# Antibody Fv edits against an MGMT family protein

The target was an MGMT family protein from Brooklawnia cerclae.

Target sequence: MLTMDDLVSRVRTAVSAIPTGTIATYGDVAELVGCHARQVGRIMAAEGADLPWWRVTNVRGELPAHLLPAARARWDDEGIPFVPDAPGARIASCRADPSAWVARLPREFPTGG

Starting Fv, numbered sequentially along each chain: VH: EVKLLESGPGLVQPSQTLSLTCTVSGFSLTDYGVSWVRQPPGKGLEWIAAIDWDGDKYYNSALKSRLSINRDTSKSQVFLKMNSLQTEDTAIYFCTRLSRMLALGYWGPGTMVTVSS VL: DIQMTQSPPSLSASLGDKVTITCQASQDIELRLAWYQQKPGKAPRQLIRYAFLLNLGTPSRFSGSGSGRDFSFSISNVASEDIASYYCLQSKKLYTFGAGTKLEIK

Modelled complex:
């Protein structure tokens, strides 16, 4: 059975593996690790400060408003396209390629404890 | 929570048009697509058509001239039409949720379609 | 258009055996291959995604490997509940299933 500690470890592993310059949705991460997008969002909010959180958005490429100034700086650094006043990145042109992303994962997801 | 359910006529005659409906719940059609897969009795699986989250449509090249896929996002329904039916089109027809990370991850129970005079 | 060649078309195994099924793609599909189990009268169930990643609920005796064009699926310690047909699916360019492998227990 997947414990909460196991789920946190899986989400951290999946998010850390998102290729630089690309974005995954909460749903993409959830499908990869085997949970719901809402759970990914909660884990990112609680545990995600040391992860590349600017690479995880909703399906529209959006992040919460309070994160946007920092996210735009990170998007600029990585070449992720965005409109300066928009609430998100142009995810359609930089969405993580699933094969490239999965190739960076370990063969097995780690356990939490 | 994610559910897909096929409905259709059961029995149809050759040369007629098949109309199938996939009704979905637990997700929005604007977030995930739907694909159709068929399986003739005793045979393997064949992907036939898809409509993605953005409304783009895709068809199996061997069947494309006979297929039309559409959706009504407000009713959570996807529609498949196949014209010029032949007995070889007898199969169980499944709808599946189409997603970027799982491809065909969630499946309906399927509906049997028999093409017979 | 990508063809998938799955072999063997059928397998007969004793309980506790290890069995292996292969799929070969006509062109490079990277890791975009999934494995499905279908029991009689039921919809297919995806067991493995991206060639090697077990879906939740897939027993650990199931495994997958490969990349590019050549892929393998194995069941260790075959049990009676594993009686089913198994299919690979490529998703690099549209969707193509392998022809399937019927597993029987003797």
């Amino acid at each position: 059975m997947l414990t909460m500690d196991d789920l946190v470890s899986r989400v951290r592993t999946a998010v850390s593996a998102i290729p630089t310059g690309t974005i995954a949705t909460y749903g993409d991460v959830a499908e990869l690790v085997g949970c719901h997008a809402r759970q990914v969002g909660r884990i990112m909010a609680a545990e995600g400060a040391d992860l590349p959180w600017w690479r995880v958005t909703n399906v529209r490429g959006e992040l919460p408003a309070h994160l946007l100034p920092a996210a735009r700086a990170r998007w600029d650094d990585e070449g992720i396209p965005f409109v300066p006043d928009a609430p998100g990145a142009r995810i359609a042109s930089c969405r993580a390629d699933p094969s490239a992303w999965v190739a960076r994962l370990p063969r097995e997801f780690p356990t939490g404890g | 929570e994610v559910k897909l359910l096929e409905s259709g006529p059961g029995l149809v005659q050759p040369s007629q048009t098949l109309s199938l409906t996939c009704t979905v719940s637990g997700f929005s059609l604007t977030d995930y697509g739907v694909s159709w897969v068929r399986q003739p009795p005793g045979k393997g699986l064949e992907w036939i058509a898809a409509i993605d989250w953005d409304g783009d449509k895709y068809y199996n090249s061997a069947l494309k001239s006979r297929l039309s896929i559409n959706r009504d996002t407000s009713k959570s329904q996807v529609f498949l039409k196949m014209n010029s039916l032949q007995t070889e089109d007898t199969a169980i027809y499944f709808c599946t949720r189409l997603s970027r990370m799982l491809a065909l991850g969630y499946w309906g129970p399927g509906t049997m379609v028999t093409v017979s005079s | 258009d990508i063809q998938m060649t799955q072999s063997p078309p059928s397998l007969s195994a004793s309980l506790g055996d290890k069995v292996t099924i292969t799929c070969q793609a006509s062109q490079d599909i990277e890791l975009r291959l999934a494995w499905y189990q279908q029991k009689p009268g039921k919809a297919p169930r995806q067991l493995i995604r991206y060639a090697f990643l077990l879906n939740l609920g897939t027993p650990s005796r199931f495994s997958g490997s490969g990349s590019g064009r050549d892929f393998s699926f194995s069941i260790s310690n075959v049990a009676s509940e594993d009686i089913a047909s198994y299919y690979c699916l490529q998703s690099k360019k549209l969707y193509t299933f392998g022809a399937g492998t019927k597993l029987e227990i003797k």

Every structure and binding effect described here was predicted by computation, not measured.

Mutant 1. The edit VH Met101Trp replaced a CDR-H3 methionine that nestled among the target's Asp28, Glu31, Leu32, Pro98 and Trp101. The mutant was predicted to associate far less readily than the running best, at this point the starting design. No reliable binding geometry emerged. A rigid indole may have been too large for a space that suited a slender, flexible chain.

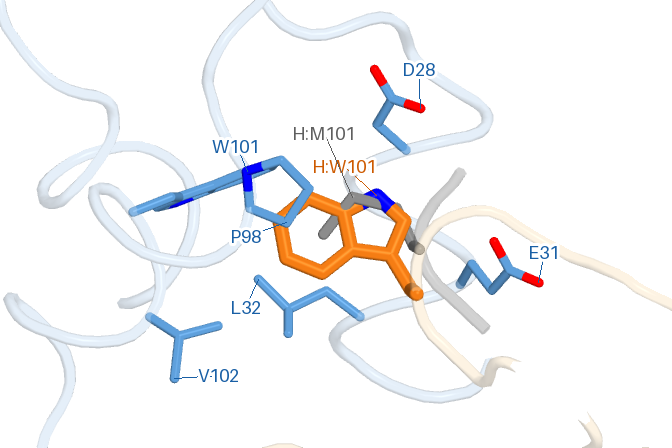
VH Met101Trp among target Asp28, Glu31, Leu32, Pro98 and Trp101, with the old side chain gray, the new one orange and target residues blue. Throughout, dashed lines are the polar contacts of just the one model drawn; the text counts only contacts that most of the models share.

Mutant 2. VL Arg32Leu, in CDR-L1, removed an arginine that formed a salt bridge with target Asp97 and lay against Pro98. Modeling suggested that the binder roughly retained its affinity, and the running best stood. Leucine only grazed target Pro98 and Ser99, so the salt bridge apparently brought little net benefit, as often happens when charges must shed water to pair.

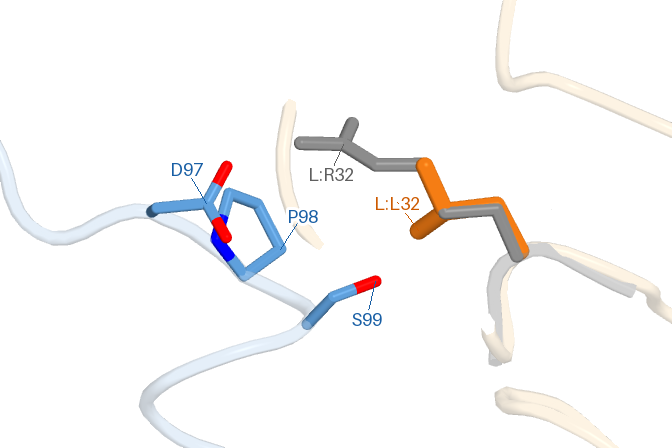
VL Arg32Leu beside target Asp97, Pro98 and Ser99.

Mutant 3. VH Arg100Asp and VH Met101His changed that same methionine and its CDR-H3 neighbor, an arginine that rested on target Arg95 and Pro98 and hydrogen-bonded to the Ala96 backbone. Under these edits, predicted binding was far worse. The complex could not be modeled with confidence. Both replacements gave up nonpolar surface, which may have outweighed any attraction between aspartate and target Arg95, but their effects could not be separated.

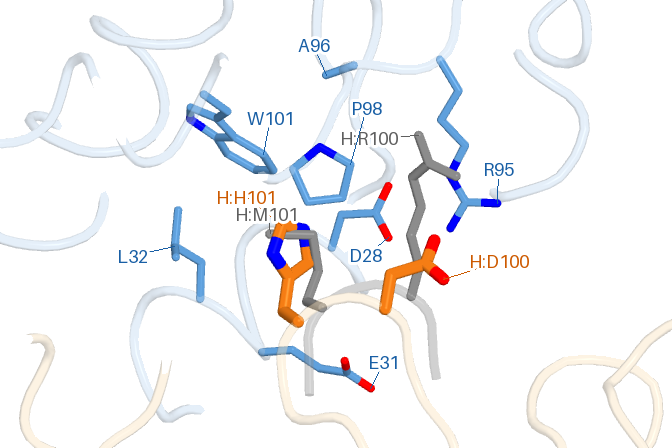
VH Arg100Asp and Met101His with target Asp28, Glu31, Arg95, Pro98 and Trp101.

Mutant 4. VL Arg32Trp put a large aromatic group in place of the arginine paired with target Asp97. In the prediction, this mutant seemed to bind less strongly than the running best. Tryptophan met target Pro98 and hydrogen-bonded to Ser99, while VL Arg49 settled against target Leu32. These contacts did not explain the decline, nor did the missing salt bridge, which leucine had also lacked. The indole's bulk was a possible cause.

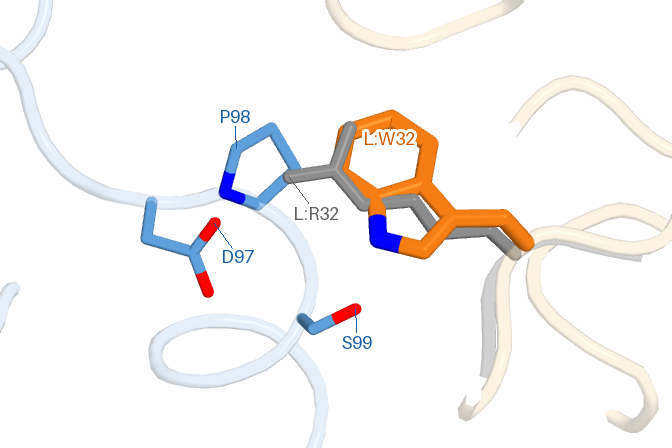
VL Arg32Trp beside target Asp97, Pro98 and Ser99.

Mutant 5. VL Leu53Phe and VL Leu56Asn altered CDR-L2, where the first leucine skimmed target Leu32, Val102, Leu105, Arg107 and Phe109 and the second touched target Leu2. Modeled engagement likely remained steady, and neither edit was kept. Phenylalanine fitted against target Val102, Leu105 and Phe109, and asparagine hydrogen-bonded to the target's Gly34 backbone. The Leu2 contact disappeared, however, and VL Phe52 left target Val102, so gains and losses may have canceled.

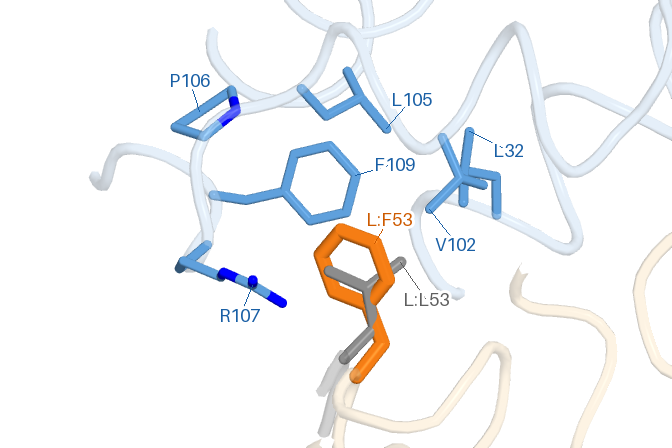
VL Leu53Phe near target Val102, Leu105, Arg107 and Phe109.

Mutant 6. VH Arg100Gly deleted the side chain lying on target Arg95 and Pro98. The direction of predicted binding was steeply downward, and no dependable placement was found. Relief from the like charge of target Arg95 was evidently not enough, probably because glycine offered no side chain for packing and loosened the loop.

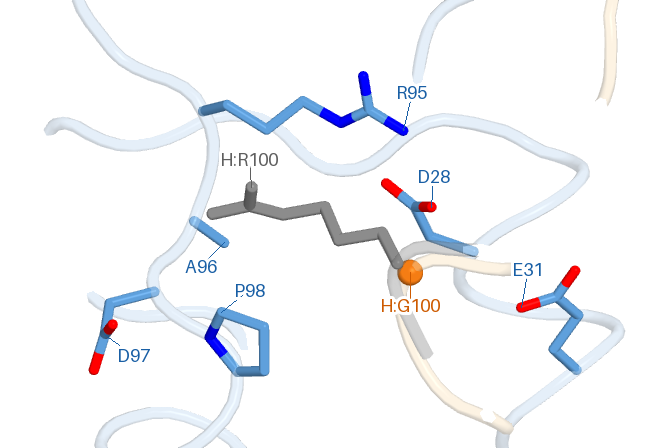
VH Arg100Gly near target Arg95, Ala96, Asp97 and Pro98.

Mutant 7. VH Arg100Tyr exchanged the same arginine, whose positive charge lay close to target Arg95, for a neutral aromatic residue. The mutant was predicted to associate more readily and became the running best. Tyrosine preserved the contacts with target Arg95 and Pro98 and the hydrogen bond to the Ala96 backbone, and VL Leu53 closed onto target Val102. Unlike glycine, it presumably removed the repulsion while still filling the space.

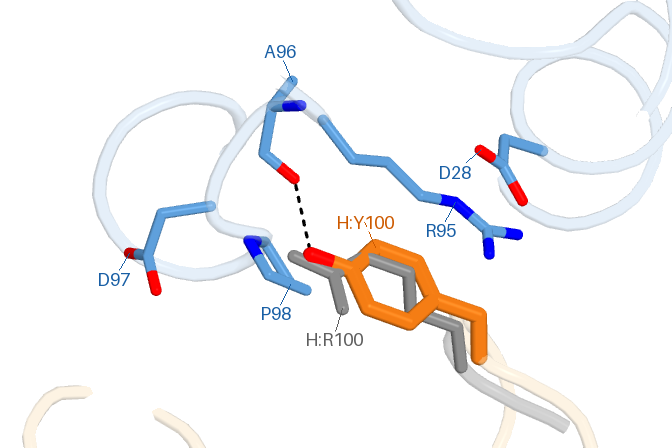
VH Arg100Tyr near target Arg95, Ala96, Asp97 and Pro98.

Mutant 8. VH Ser99Pro replaced a CDR-H3 serine hydrogen-bonded to target Glu31, and VL Tyr50Asp replaced a CDR-L2 ring that covered target Pro98 and Val102. Modeling suggested that the binder lost much of its affinity. It had no well-defined position on the target. Proline lacked the hydroxyl and could have bent the loop, while aspartate brought charge to a nonpolar patch; either might have been responsible.

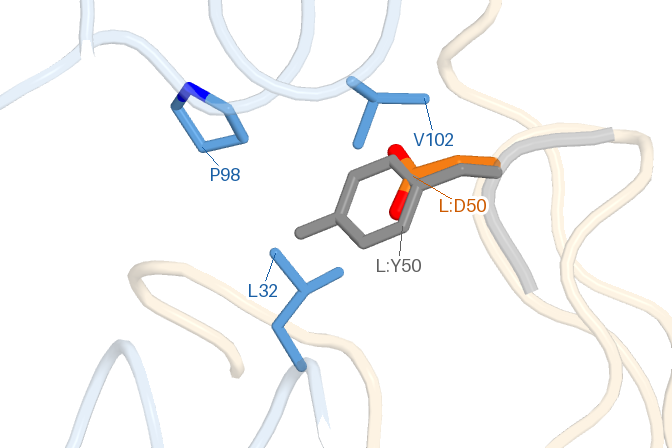
VL Tyr50Asp with target Leu32, Pro98 and Val102.

Mutant 9. VL Phe52Glu placed an acid where a CDR-L2 ring had leaned on target Val102 and Arg107. Under this edit, computed binding was worse. Glutamate formed a salt bridge with target Arg107, but the ion pair apparently did not repay the loss of the ring's packing.

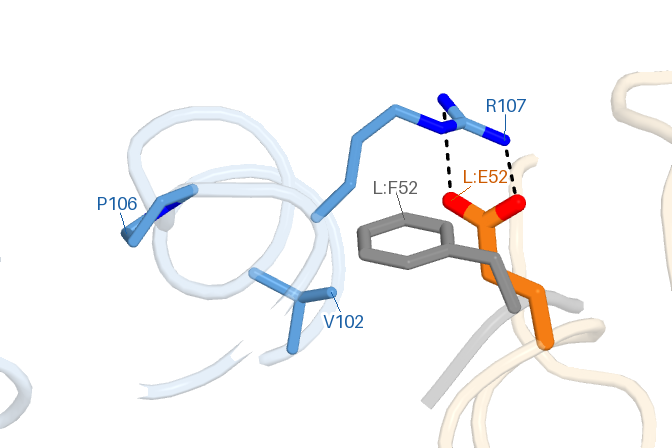
VL Phe52Glu with target Val102, Pro106 and Arg107.

Mutant 10. VL Arg32Tyr replaced the arginine that contacted target Asp97 and Pro98. The modeled mutant seemed to bind more strongly than the running best and took its place. Tyrosine lay along target Pro98 and Ser99 and hydrogen-bonded to Asp97 and the Ser99 backbone, while the backbone of VL Leu31 gained a hydrogen bond to target Ser99. Its advantage probably came from combining ring packing with a polar link to Asp97, which neither leucine nor tryptophan had made.

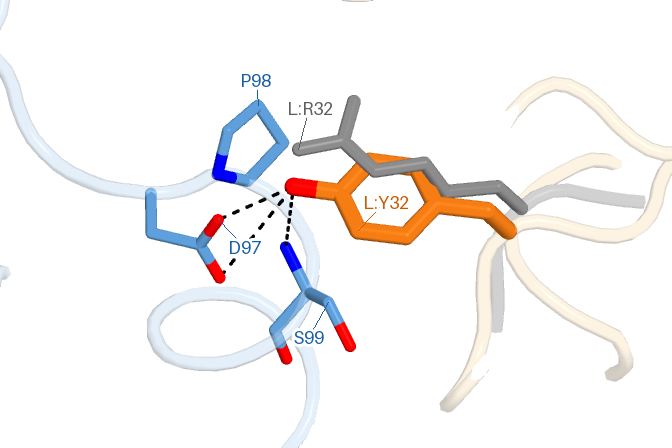
VL Arg32Tyr beside target Asp97, Pro98 and Ser99.

Mutant 11. VL Tyr50Arg substituted a positive side chain for the ring on target Pro98 and Val102. Predicted engagement likely faded sharply, and no trustworthy arrangement of the complex was obtained. A flexible, charged chain was presumably a poor cover for this nonpolar surface.

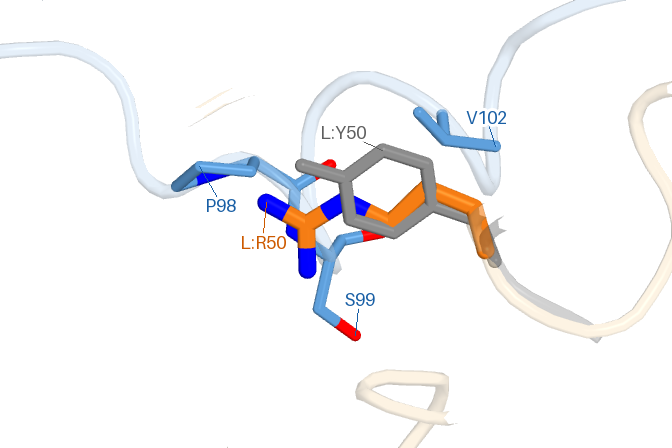
VL Tyr50Arg, laid onto the earlier design's pose, with target Pro98, Ser99 and Val102.

Mutant 12. VH Tyr100Thr shortened the residue that contacted target Arg95, Ala96 and Pro98, and VL Leu53Tyr enlarged one that touched target Val102. Predicted binding moved far downward. Threonine hydrogen-bonded to target Arg95 and still met Pro98, but no longer lay against Arg95 or bonded to Ala96. The new tyrosine spread over target Val102, Leu105, Arg107 and Phe109 and hydrogen-bonded to the Pro106 backbone. Elsewhere, VH Trp53 reached target Val59, while VL Leu31 and Phe52 parted from target Ala103 and Val102, respectively. Losing the VH ring was a plausible cause, though the VL edit could also have shifted the fit.

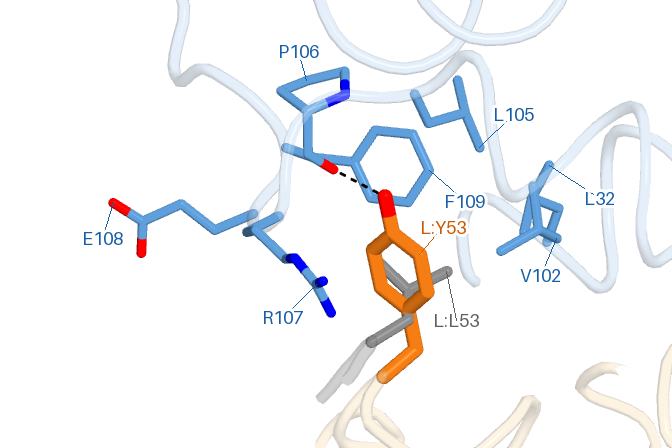
VL Leu53Tyr near target Val102, Leu105, Pro106, Arg107 and Phe109.

Mutant 13. VH Tyr100Arg restored arginine in place of the ring on target Arg95 and Pro98, and VH Met101Phe replaced the methionine between target Leu32, Trp101 and their neighbors. The mutant was predicted to associate far less readily than the running best. Arginine again faced the like charge of target Arg95, now without the Ala96 and Pro98 contacts. Phenylalanine touched target Asp28, Pro98 and Trp101 but missed Glu31 and Leu32. The reversal undid an earlier gain, and the rigid ring probably added to the cost.

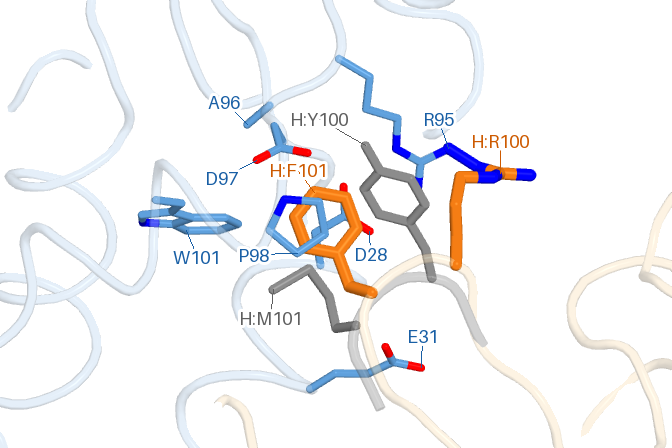
VH Tyr100Arg and Met101Phe with target Asp28, Glu31, Arg95, Pro98 and Trp101.

Mutant 14. VL Tyr32Pro removed the tyrosine that engaged target Asp97, Pro98 and Ser99. Modeling suggested that the binder lost affinity. Proline merely brushed target Ser99, which also lost its hydrogen bonds with VL Glu30 and the VL Leu31 backbone. The edit thus appeared to disturb the adjoining loop as well as its own site.

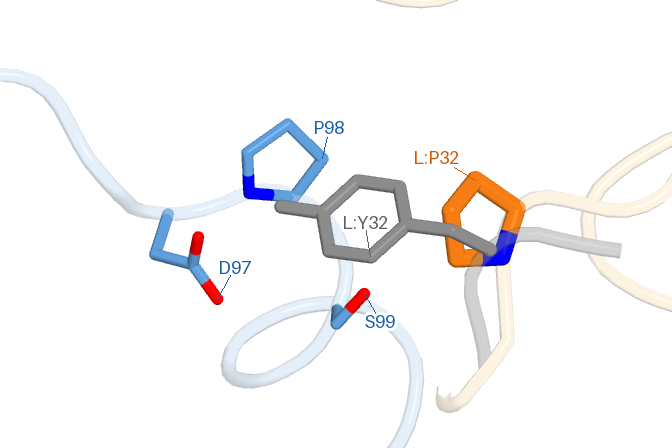
VL Tyr32Pro beside target Asp97, Pro98 and Ser99.

Mutant 15. VH Ser99His changed the serine bonded to target Glu31. It came with VL Leu31Tyr, at a CDR-L1 leucine that sat against target Val102 and Ala103 and bonded through its backbone to target Ser99. Under the pair, predicted binding was far worse. The modeled complex was too uncertain to show new contacts. Either larger side chain might have crowded the interface.

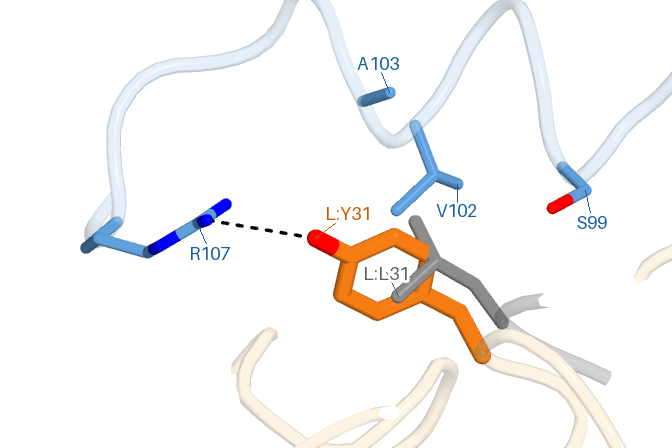
VL Leu31Tyr with target Ser99, Val102, Ala103 and Arg107.

Mutant 16. VH Trp53His, in CDR-H2, and VH Ala103Thr, in CDR-H3, changed residues that had no lasting contact with the target. In the prediction, the mutant seemed to bind more strongly, and it became the running best. Neither new residue touched the target consistently, and VH Met101 ceased to rest on target Glu31. The contacts did not explain the gain. An indirect effect on loop shape was possible, but neither edit could be credited alone.

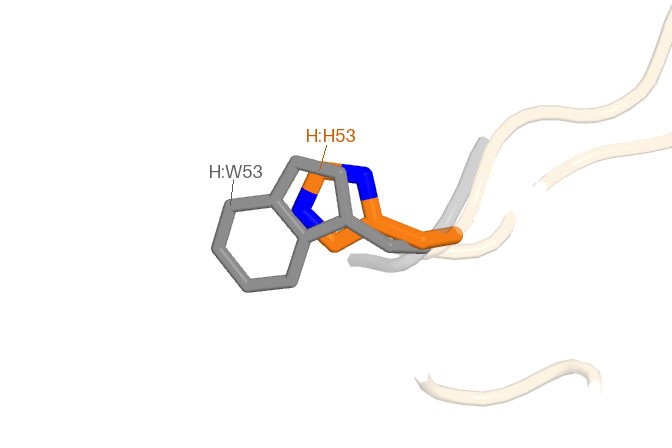
VH Trp53His, with no target residue close enough to be drawn.

Mutant 17. VL Tyr50Leu put a smaller nonpolar residue in place of the ring on target Pro98 and Val102. Computed engagement likely weakened greatly. Leucine scarcely reached either residue, and VL Leu31 and Leu56 withdrew from target Ala103 and Gly34, respectively. A new salt bridge from VH Asp31 to target Arg60 did not compensate, nor did packing and a backbone hydrogen bond from VH Met101 to target Glu31. The site seemed to need the ring's reach and flat face as well as its nonpolar character.

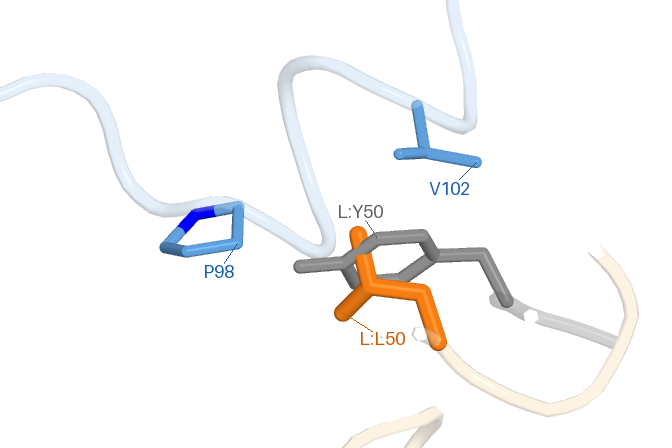
VL Tyr50Leu with target Pro98 and Val102.

The overall best was mutant 16, which carried VH Trp53His, Arg100Tyr and Ala103Thr together with VL Arg32Tyr. It was predicted to bind far better than the starting design, and its interface was modeled with confidence.

Final sequence: VH: EVKLLESGPGLVQPSQTLSLTCTVSGFSLTDYGVSWVRQPPGKGLEWIAAIDHDGDKYYNSALKSRLSINRDTSKSQVFLKMNSLQTEDTAIYFCTRLSYMLTLGYWGPGTMVTVSS VL: DIQMTQSPPSLSASLGDKVTITCQASQDIELYLAWYQQKPGKAPRQLIRYAFLLNLGTPSRFSGSGSGRDFSFSISNVASEDIASYYCLQSKKLYTFGAGTKLEIK

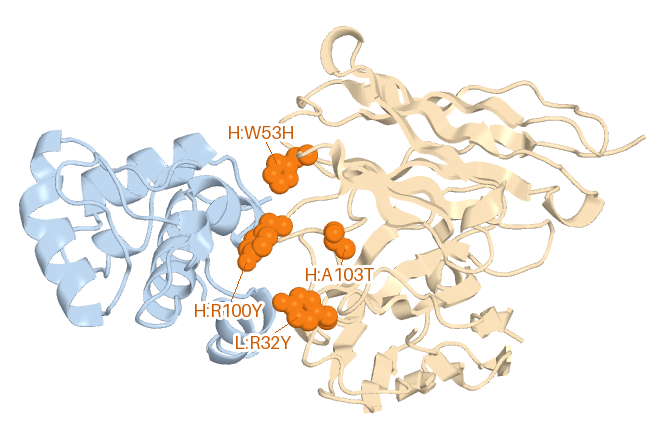
The final complex, with the target pale blue, the binder pale orange and the side chains that differ from the start as orange spheres.

The predictions favored a binder that covered the target's surface from Arg95 to Val102, especially Pro98, with neutral, well-fitted side chains. Tyrosine did best of the residues tried at VH 100 and VL 32, where it combined packing with hydrogen bonds. Flexible methionine was preferred at VH 101, and aromatic rings at VL 50 and VL 52. Target Glu31 was held by a salt bridge from VH Arg97 and a hydrogen bond from VH Ser99, although neither was tested alone. VH His53 and Thr103 were favored as a pair, for reasons that remained unclear. The predictions argued against small residues at VH 100, rings at VH 101, tryptophan or proline at VL 32, leucine at VL 50, and charges in place of the CDR-L2 aromatics, even where a salt bridge could form.